# Redesigning a minibinder against a CheW-like protein

The target was a CheW-like domain-containing protein from Haloferacales, and the starting binder had 71 residues in four helices.

Target sequence: MSEQSVDIDEGDTVAPESVIEFLEFRLDGNRYALELGRVGQVIWRPATTRVPNAPAGIYGSATVEGDVAVAVDTYAVVGCDRPFADPEDAYLVLLDRHDTPQLVGLLVEAVDGIERHHVDTVSPPDEGSAPLDDRWFRATIGDDETPDIHVFDSHQLLAAIHPLEAR

Starting design: SERERELRELALAYAAVFYQLVKDPEERAKLIRAAGGEDSPESPKLIERLMRILDEHPDASFEEVFEMVIQ

Co-folded model of the target and the binder:
């Protein structure tokens, strides 16, 4: 009785809310996300320099606060039918530095912001549910009230950037 | 000087992309040697070398620039 005599007050009950934070953004008008822990920084109108014909969907570089990052043309990597038209009106979504020794950023059309979603609304990806190849996604965010949001696997995006072969 | 600044920005972009793409230790060693021993895309030696290559070979492919830089 004595060690267990304290009733839990319903108003004081600590029921952990299982929420996941996401950065939500758009490619070709469709909604996508990255888990916030995979994102370092978001830059509007990044200062980019194009490398002509760079392989593996790479646009070139971006300068971020004195550091140089590789800028990825996300449209080219994921196979969007529409080419990325204007990096001067784009956002650069920098990936967390722990995910790559070289700073890497994804060029995206728009950033909707940071949103919290309860784990019950986050499910494994359904085959064919996204407008892009299923290989890119690790989850889908959805409920009955909003269009689905497709969560990219940042490791799949980085793996699509192929190393140069030795000569 | 406007030309030189543009060329330096382009050289830095190429260097950053090379450092991202070159994961093989032997290939990376060639890149580091071209950089004067620095494991950095911002190495002044690498950037000056790339500026010369890009200025002298404006039609070189991405792969041709890489081959010239590691020679």
């Amino acid at each position: 009785m004595s060690e267990q005599s304290v009733d839990i007050d319903e108003g004081d009950t600590v029921a952990p809310e299982s929420v996941i934070e996401f950065l939500e953004f758009r490619l070709d008008g469709n909604r996508y996300a990255l888990e916030l822990g995979r994102v370092g920084q978001v830059i509007w109108r990044p200062a980019t320099t194009r490398v002509p014909n760079a392989p593996a969907g790479i646009y070139g570089s971006a300068t971020v606060e004195g550091d140089v990052a590789v800028a990825v043309d996300t449209y080219a990597v994921v196979g969007c039918d529409r080419p990325f038209a204007d990096p001067e009106d784009a956002y650069l979504v920098l990936l967390d530095r722990h995910d790559t020794p070289q700073l890497v950023g994804l060029l995206v059309e728009a950033v909707d912001g940071i949103e919290r979603h309860h784990v019950d609304t986050v499910s494994p990806p359904d085959e064919g549910s996204a407008p892009l190849d299923d290989r890119w996604f690790r989850a889908t965010i959805g409920d009955d009230e909003t269009p689905d949001i497709h969560v990219f696997d940042s490791h799949q995006l980085l793996a699509a950037i192929h190393p140069l072969e030795a000569r | 000087s406007e030309r030189e600044r543009e060329l330096r920005e382009l050289a830095l972009a190429y260097a950053a992309v090379f450092y991202q793409l070159v994961k093989d230790p032997e290939e990376r060693a060639k890149l580091i040697r071209a950089a004067g021993g620095e494991d950095s895309p911002e190495s002044p030696k690498l950037i000056e070398r790339l500026m010369r290559i890009l200025d002298e070979h404006p039609d070189a492919s991405f792969e041709e620039v890489f081959e010239m830089v590691i020679q």

All structures and shifts in binding were predicted computationally, and none was confirmed by measurement.

The binder's helix 1 lay across the target. Leu12 and Ala16 met target Val68, Ala13 met target Thr49, and Tyr14 rested on target Val51 and Pro52. Val17 covered target Ile58 and Gly60, Gln20 reached target Val70, and Leu21 shared a backbone hydrogen bond with target Leu164. From helix 4, Phe62 and Phe66 leaned on that same leucine, while Glu67 formed a salt bridge with target Arg167. Throughout, residues belong to the binder unless marked as the target's.

## 1. p.Glu9Lys and p.Glu27Leu

Glu9 in helix 1 grazed target Thr49, and Glu27 in helix 2 rested on target Ala166. Provided both changes were present, the binder's hold was predicted to tighten, and this design became the running best.

Lys9 remained peripheral, while Leu27 covered target Glu165 and Ala166, and Gln20 gained target Gln102. Removing a negative charge beside target Glu165 may have helped, though neither change was tried alone.

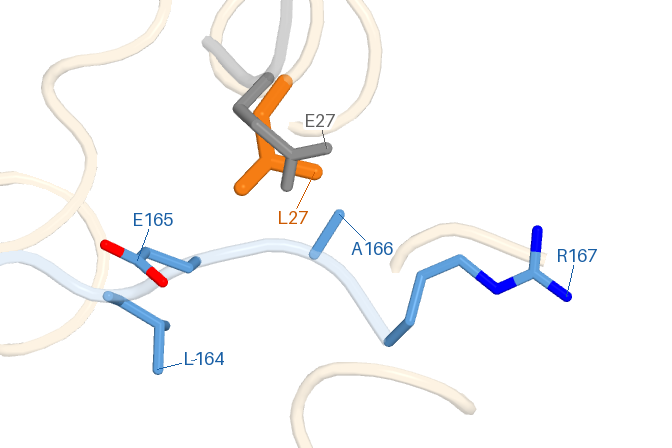
The p.Glu27Leu change, old side chain gray and new orange, with target Leu164 through Arg167 in blue. Each close-up shows one of several predicted models, with close polar atoms joined by dashes; the discussion ignores those that don't recur across predictions.

## 2. p.Tyr19Trp and p.Glu67Met

Tyr19 in helix 1 brushed target Gln102, and Glu67 in helix 4 hydrogen-bonded to the backbone of target Arg167. The pair was predicted to make a looser binder than the running best and was dropped.

Trp19 gained nothing from its larger ring, and Met67 made no lasting contact. Either the unused bulk or the lost hydrogen bond could have contributed.

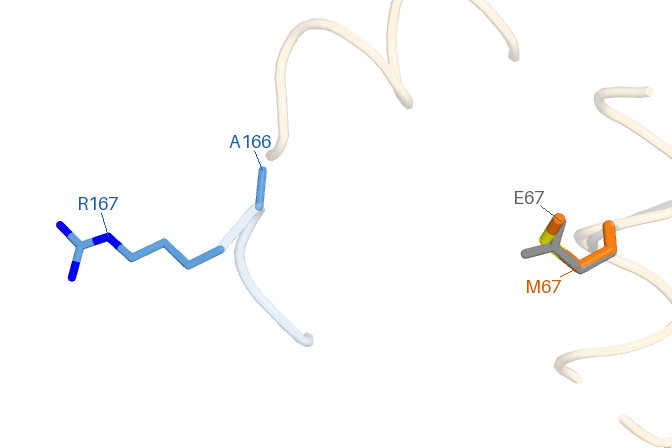
The p.Glu67Met change beside target Ala166 and Arg167.

## 3. p.Pro41Ala and p.Glu42Leu

In the loop after helix 2, Pro41 skimmed target Val68 and Gln102, while Glu42 lay on target Val68, close to the similarly charged target Asp67. Our model estimated that the changes boosted binding, and both were carried forward.

Ala41 kept the same faint contacts, Leu42 settled against target Asp67, and Gln20 gained target Val104. Relief of repulsion between two carboxylates was a plausible reason, although replacing proline could also have relaxed the loop.

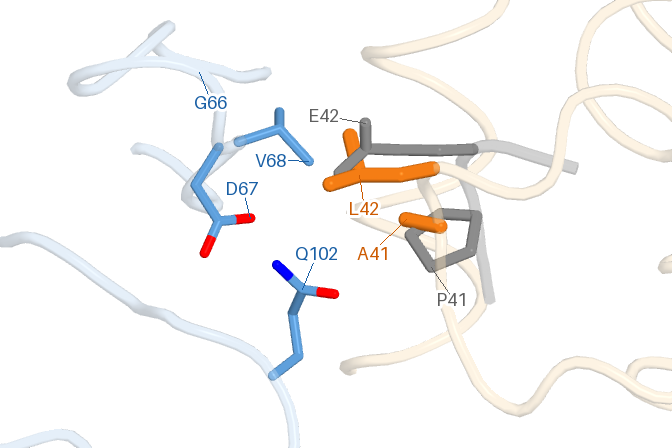
The p.Glu42Leu and p.Pro41Ala changes near target Asp67, Val68 and Gln102.

## 4. p.Tyr19Gln, p.Leu27Tyr and p.Glu63Asp

Tyr19 now rested on target Gln102 and Leu27 on target Glu165 and Ala166. Glu63 in helix 4 grazed target Leu164 and Arg167. The computed outcome was a loss of binding, so the running best stood.

Gln19 kept its partner, Tyr27 traded target Glu165 for Arg167, and Asp63 brushed only target Leu164. Phe18 in helix 1 lost its contact with that leucine, suggesting a poorer fit around the target's tail.

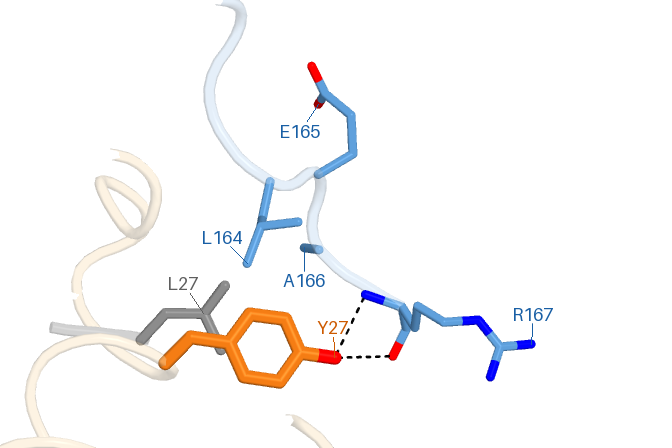
The p.Leu27Tyr change beside target Leu164 through Arg167.

## 5. p.Leu10Arg and p.Arg28Pro

Leu10 in helix 1 lightly touched target Thr49, Arg50 and Pro52, and Arg28 in helix 2 skimmed target Pro101. Following these changes, the binder was predicted to bind far more weakly, and neither was kept.

Arg10 grazed only target Thr49, and Pro28 had no stable partner. Val17 gained target Val51, but Tyr14, Phe18 and Gln20 all lost contacts. Proline may have distorted helix 2, and target Arg50 may have repelled the new arginine.

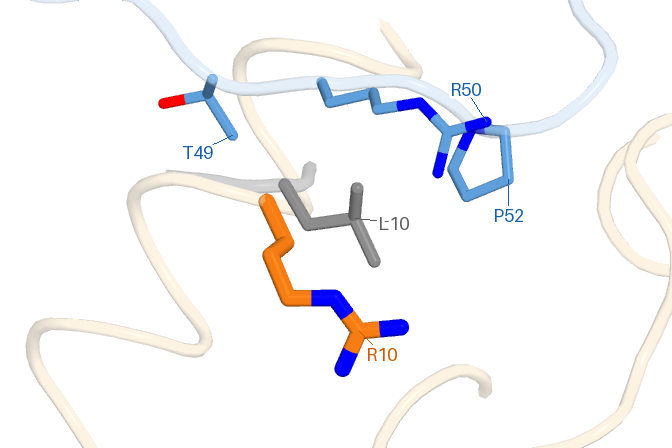
The p.Leu10Arg change near target Thr49, Arg50 and Pro52.

## 6. p.Leu27Glu, p.Ala41Pro and p.Leu42Glu

These changes restored starting residues. Leu27 had covered target Glu165 and Ala166, Ala41 had brushed target Val68 and Gln102, and Leu42 had met target Asp67. Engineered into the running best, the reversions greatly loosened predicted binding and were discarded.

Glu27 disengaged, Pro41 and Glu42 made only glancing contacts, Gln20 lost target Val104, and Lys23 lost target Pro163. This supported the inference that glutamates fit poorly beside these acidic target residues.

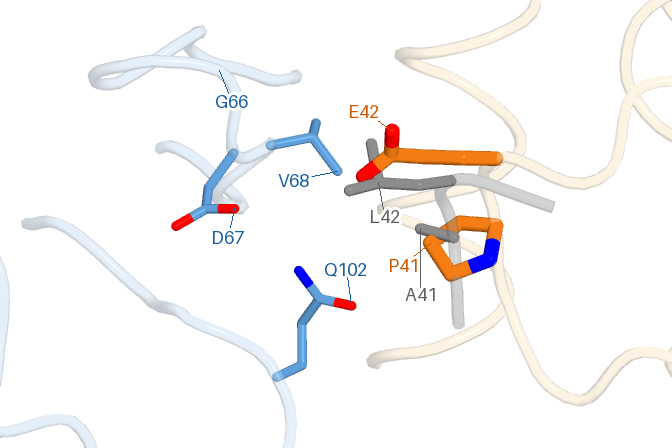
The p.Leu42Glu and p.Ala41Pro changes near target Gly66, Asp67, Val68 and Gln102.

## 7. p.Ala16Glu, p.Gln20Arg and p.Glu67Gln

In helix 1, Ala16 sat on target Val68, and Gln20 on target Val70, Gln102 and Val104. Glu67 lay against target Arg167. With all three changes present, the binder's hold was expected to loosen sharply, and the running best stayed.

Glu16 hydrogen-bonded to target Gln102, and Arg20 to the backbone of target Leu158. However, Arg20 lost target Val104, Gln67 made only faint contacts, and Phe18 and Leu42 lost their packing. Burying charges near nonpolar residues may have cost more than the new bonds returned.

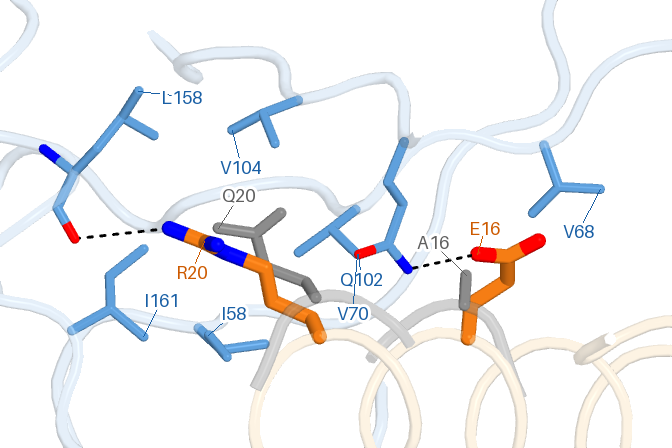
The p.Gln20Arg and p.Ala16Glu changes among target Val68, Val70, Gln102, Val104 and Leu158.

## 8. p.Leu10Phe, p.Leu21Tyr and p.Phe62Asp

Leu10 skimmed target Thr49, Arg50 and Pro52. Leu21, ending helix 1, and Phe62 in helix 4 both met target Pro55 and Leu164, with Phe62 also covering target Val51, Asn53 and Ala54. By prediction, the changes made a far looser binder, and they were rejected.

No reliable bound arrangement emerged, so new contacts could not be read. Crowding by tyrosine and an aspartate on a largely nonpolar patch were both possible causes.

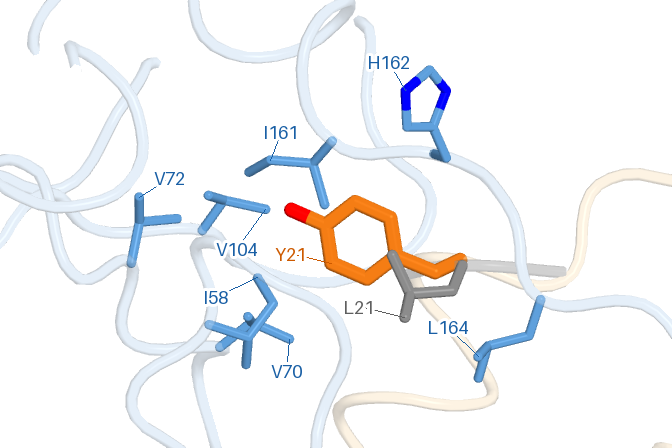
The p.Leu21Tyr change with target Ile58, Val70, Ile161 and Leu164.

## 9. p.Leu12Gln and p.Tyr19Trp

In helix 1, Leu12 leaned on target Val68 and Tyr19 on target Gln102. Our model estimated that the changes greatly diminished binding, and the running best was retained.

Both new side chains only grazed those partners. Polar glutamine may have covered the valine less well, while tryptophan may have fitted awkwardly, but their shares could not be separated.

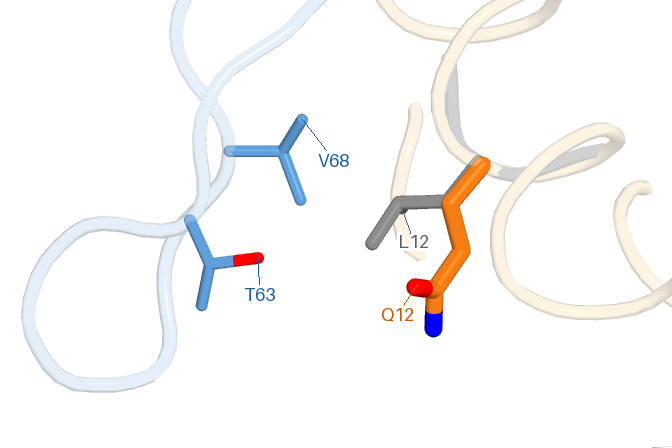
The p.Leu12Gln change beside target Thr63 and Val68.

## 10. p.Leu10Val and p.Phe66Ala

Leu10 brushed target Thr49, Arg50 and Pro52, while Phe66 in helix 4 pressed against target Leu164. The predicted outcome was a large loss of binding, and both changes were dropped.

Val10 just reached target Thr49, and Ala66 scarcely met target Leu164. Removing the ring probably left a gap, and valine's low preference for helices may have added to the cost.

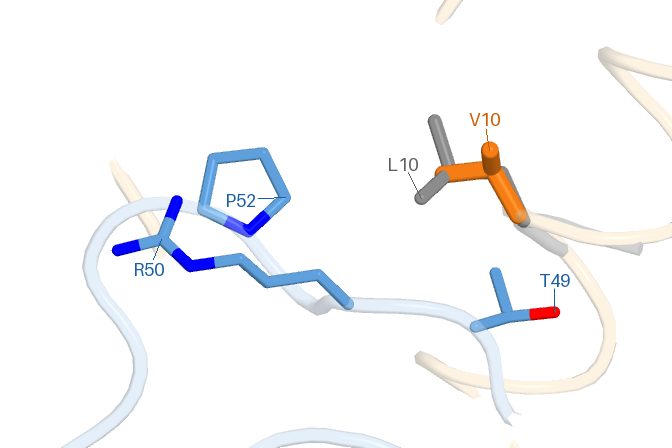
The p.Leu10Val change near target Thr49, Arg50 and Pro52.

## 11. p.Leu12Gln, p.Tyr19Trp and p.Leu42Lys

Leu12, Tyr19 and Leu42 rested on target Val68, Gln102 and Asp67, respectively. Following the changes, the modelled binder bound about as strongly as before and did not replace the running best.

Lys42 hydrogen-bonded to the backbone of target Gly66. Gln12, Ala41 and Lys42 all met target Val68, although Ala16 lost it, and Trp19 stayed marginal. Only p.Leu42Lys distinguished this design from trial 9, so it offset that loss, perhaps by anchoring the loop near the acidic target Asp67.

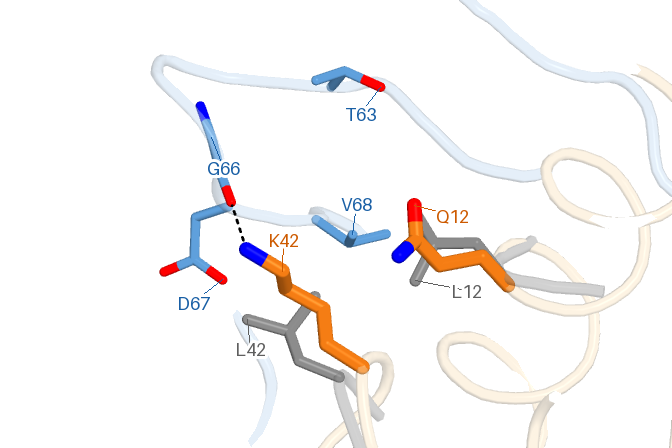
The p.Leu42Lys and p.Leu12Gln changes near target Gly66, Asp67 and Val68.

## 12. p.Leu12Glu, p.Leu42Pro and p.Phe66Tyr

Leu12 covered target Val68, Leu42 met target Asp67, and Phe66 met target Leu164. Built into the running best, these changes severely loosened computed binding and were set aside.

Glu12 only skimmed its partner, and Pro42 disengaged. Tyr66 kept its contact, but Phe18 lost target Leu164 and Gln20 lost target Val104. A charge beside the valine and a stiffened loop were plausible contributors.

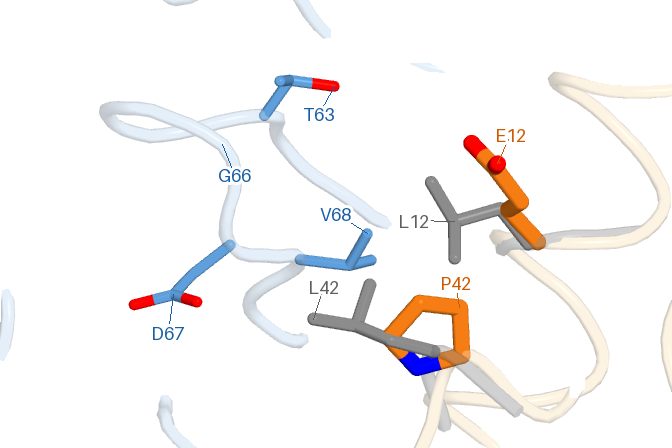
The p.Leu42Pro and p.Leu12Glu changes near target Gly66, Asp67 and Val68.

## 13. p.Ala13Gln and p.Val17Leu

Midway along helix 1, Ala13 faced target Thr49, and Val17 sat on target Ile58 and Gly60. Provided both changes were present, the binder's hold was predicted to loosen greatly, so neither was adopted.

The binder could not be placed with confidence, leaving no contacts to explain the result. Both side chains had grown and may have propped the helix away from the target.

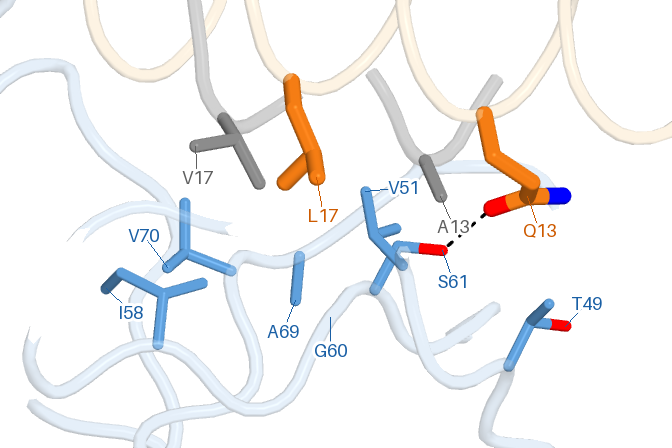
The p.Val17Leu and p.Ala13Gln changes with target Thr49, Ile58 and Gly60.

## 14. p.Gln20Phe, p.Ala29Glu and p.Lys45Glu

Gln20 touched target Val70, Gln102 and Val104, whereas Ala29 in helix 2 and Lys45 in helix 3 had no lasting target contact. The changes were predicted to make a tighter binder, which became the running best.

Phe20 kept those partners and added target Ile58, Leu158 and Ile161. Both glutamates stayed off the interface. An aromatic ring filling a hydrophobic pocket was the likeliest explanation, though no variant isolated it.

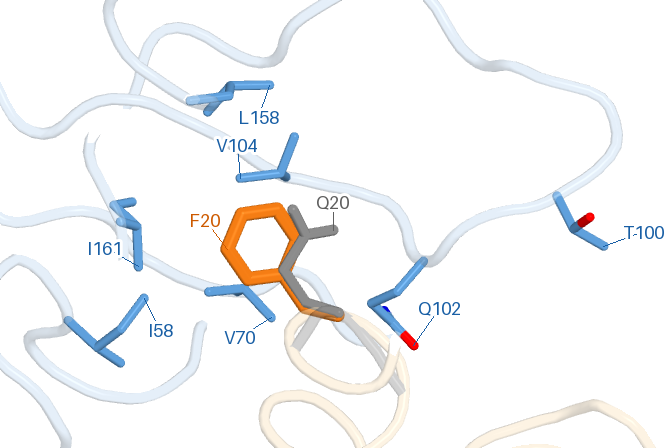
The p.Gln20Phe change among target Ile58, Val70, Gln102, Val104, Leu158 and Ile161.

## 15. p.Lys9Ala and p.Tyr19Met

Lys9 grazed target Thr49, and Tyr19 lay against target Gln102. Our model estimated that the changes left binding about the same, and they were not carried forward.

Ala9 and Met19 reproduced those contacts, although Phe20 lost target Leu158. The lysine appeared dispensable, and flexible methionine seemed able to stand in for the ring.

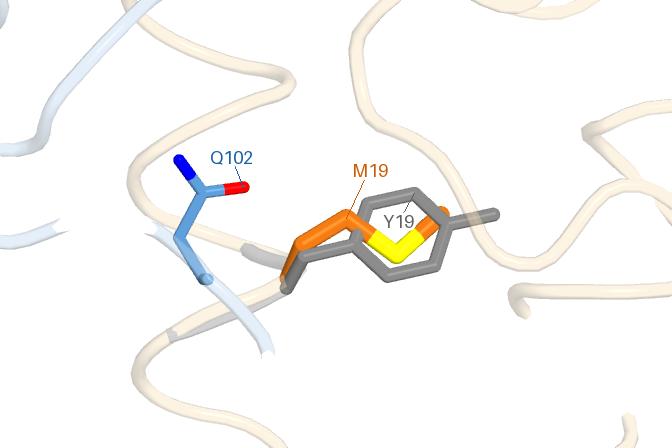
The p.Tyr19Met change beside target Gln102.

## 16. p.Phe62Met and p.Glu67Lys

Phe62 covered target Val51, Asn53, Ala54, Pro55 and Leu164, while Glu67 now only brushed target Arg167. The computed outcome was no real change in binding, and the running best stood.

Met62 retained only target Ala54 and Pro55, and Lys67 still skimmed target Arg167. A smaller nonpolar residue apparently sufficed at 62, and the tolerated charge reversal suggested that the original salt bridge was not essential.

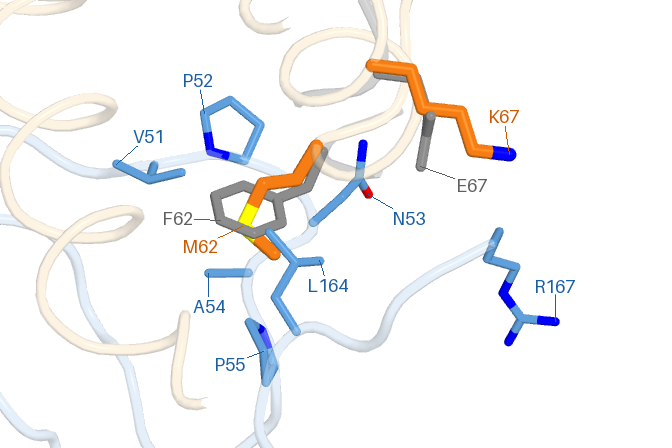
The p.Phe62Met and p.Glu67Lys changes near target Val51 through Pro55, Leu164 and Arg167.

## 17. p.Leu21Lys and p.Leu27His

Leu21 met target Pro55 and Leu164, sharing a backbone hydrogen bond with the latter. Leu27 covered target Glu165 and Ala166. Following the changes, the binder was expected to bind far more weakly, and both were discarded.

The binder shifted on the target. Lys21 lost the hydrogen bond and only grazed target Pro55, His27 disengaged, and Ala16, Phe20 and Val22 lost contacts. The leucines had probably helped secure the target's tail.

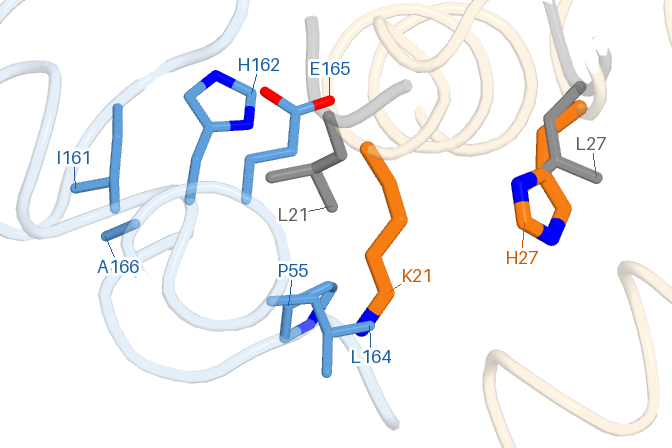
The p.Leu21Lys and p.Leu27His changes near target Pro55, Leu164, Glu165 and Ala166.

## 18. p.Leu10Tyr and p.Ala13Leu

Leu10 lightly touched target Thr49, Arg50 and Pro52, and Ala13 sat on target Thr49. Engineered into the running best, the changes greatly loosened predicted binding and were not kept.

Tyr10 settled on target Thr49 and Pro52, and Leu13 reached target Thr49 through Val51, Gly60 and Ser61, while Tyr14 lost target Val51. The added contacts may have reflected crowding, consistent with the enlargement of residue 13 in trial 13.

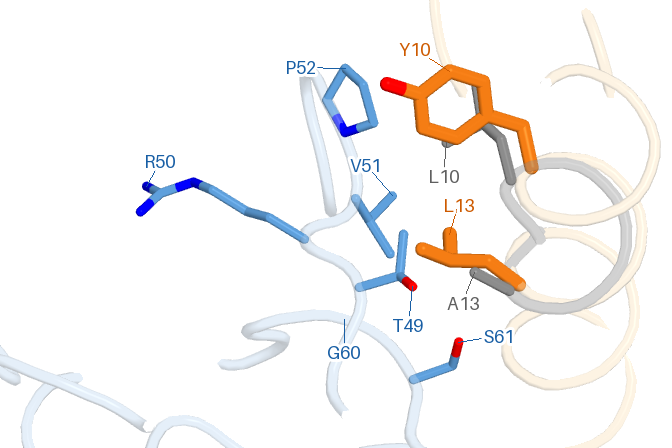
The p.Ala13Leu and p.Leu10Tyr changes against target Thr49 through Pro52, Gly60 and Ser61.

## The final design and what the target wants

The overall best came from trial 14 and was predicted to bind far better than the start, with a confidently modelled interface. It carried p.Glu9Lys, p.Gln20Phe, p.Glu27Leu, p.Ala29Glu, p.Pro41Ala, p.Glu42Leu and p.Lys45Glu.

Final design: SERERELRKLALAYAAVFYFLVKDPELREKLIRAAGGEDSALSPELIERLMRILDEHPDASFEEVFEMVIQ

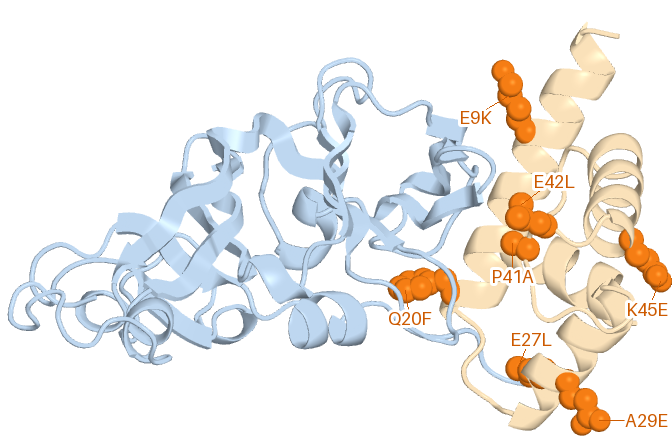
The final complex, target pale blue and binder pale orange, with side chains that differ from the start as orange spheres.

The predictions favored a largely nonpolar face on helix 1, although grouped changes left most single-position preferences as inferences. That face had leucine at 12 over target Val68, small residues at 13, 16 and 17, and phenylalanine at 20 in the pocket around target Ile58, Val70 and Val104. Leu21, with its backbone hydrogen bond, held target Leu164 alongside Phe18 and Phe66. Phenylalanine or methionine served at 62, and tyrosine or methionine at 19. Near target Glu165 and Asp67, the predictions favored leucines at 27 and 42, with lysine at 42 helpful in the one background tried.

They disfavored designs with glutamate at 27 or 42, charges at 16, 20, 21 or 62, extra bulk at 13 and 17, alanine at 66, or proline at 28 or 42. Additional contacts and hydrogen bonds did not ensure better predicted binding when a side chain's size or polarity seemed ill suited to its site.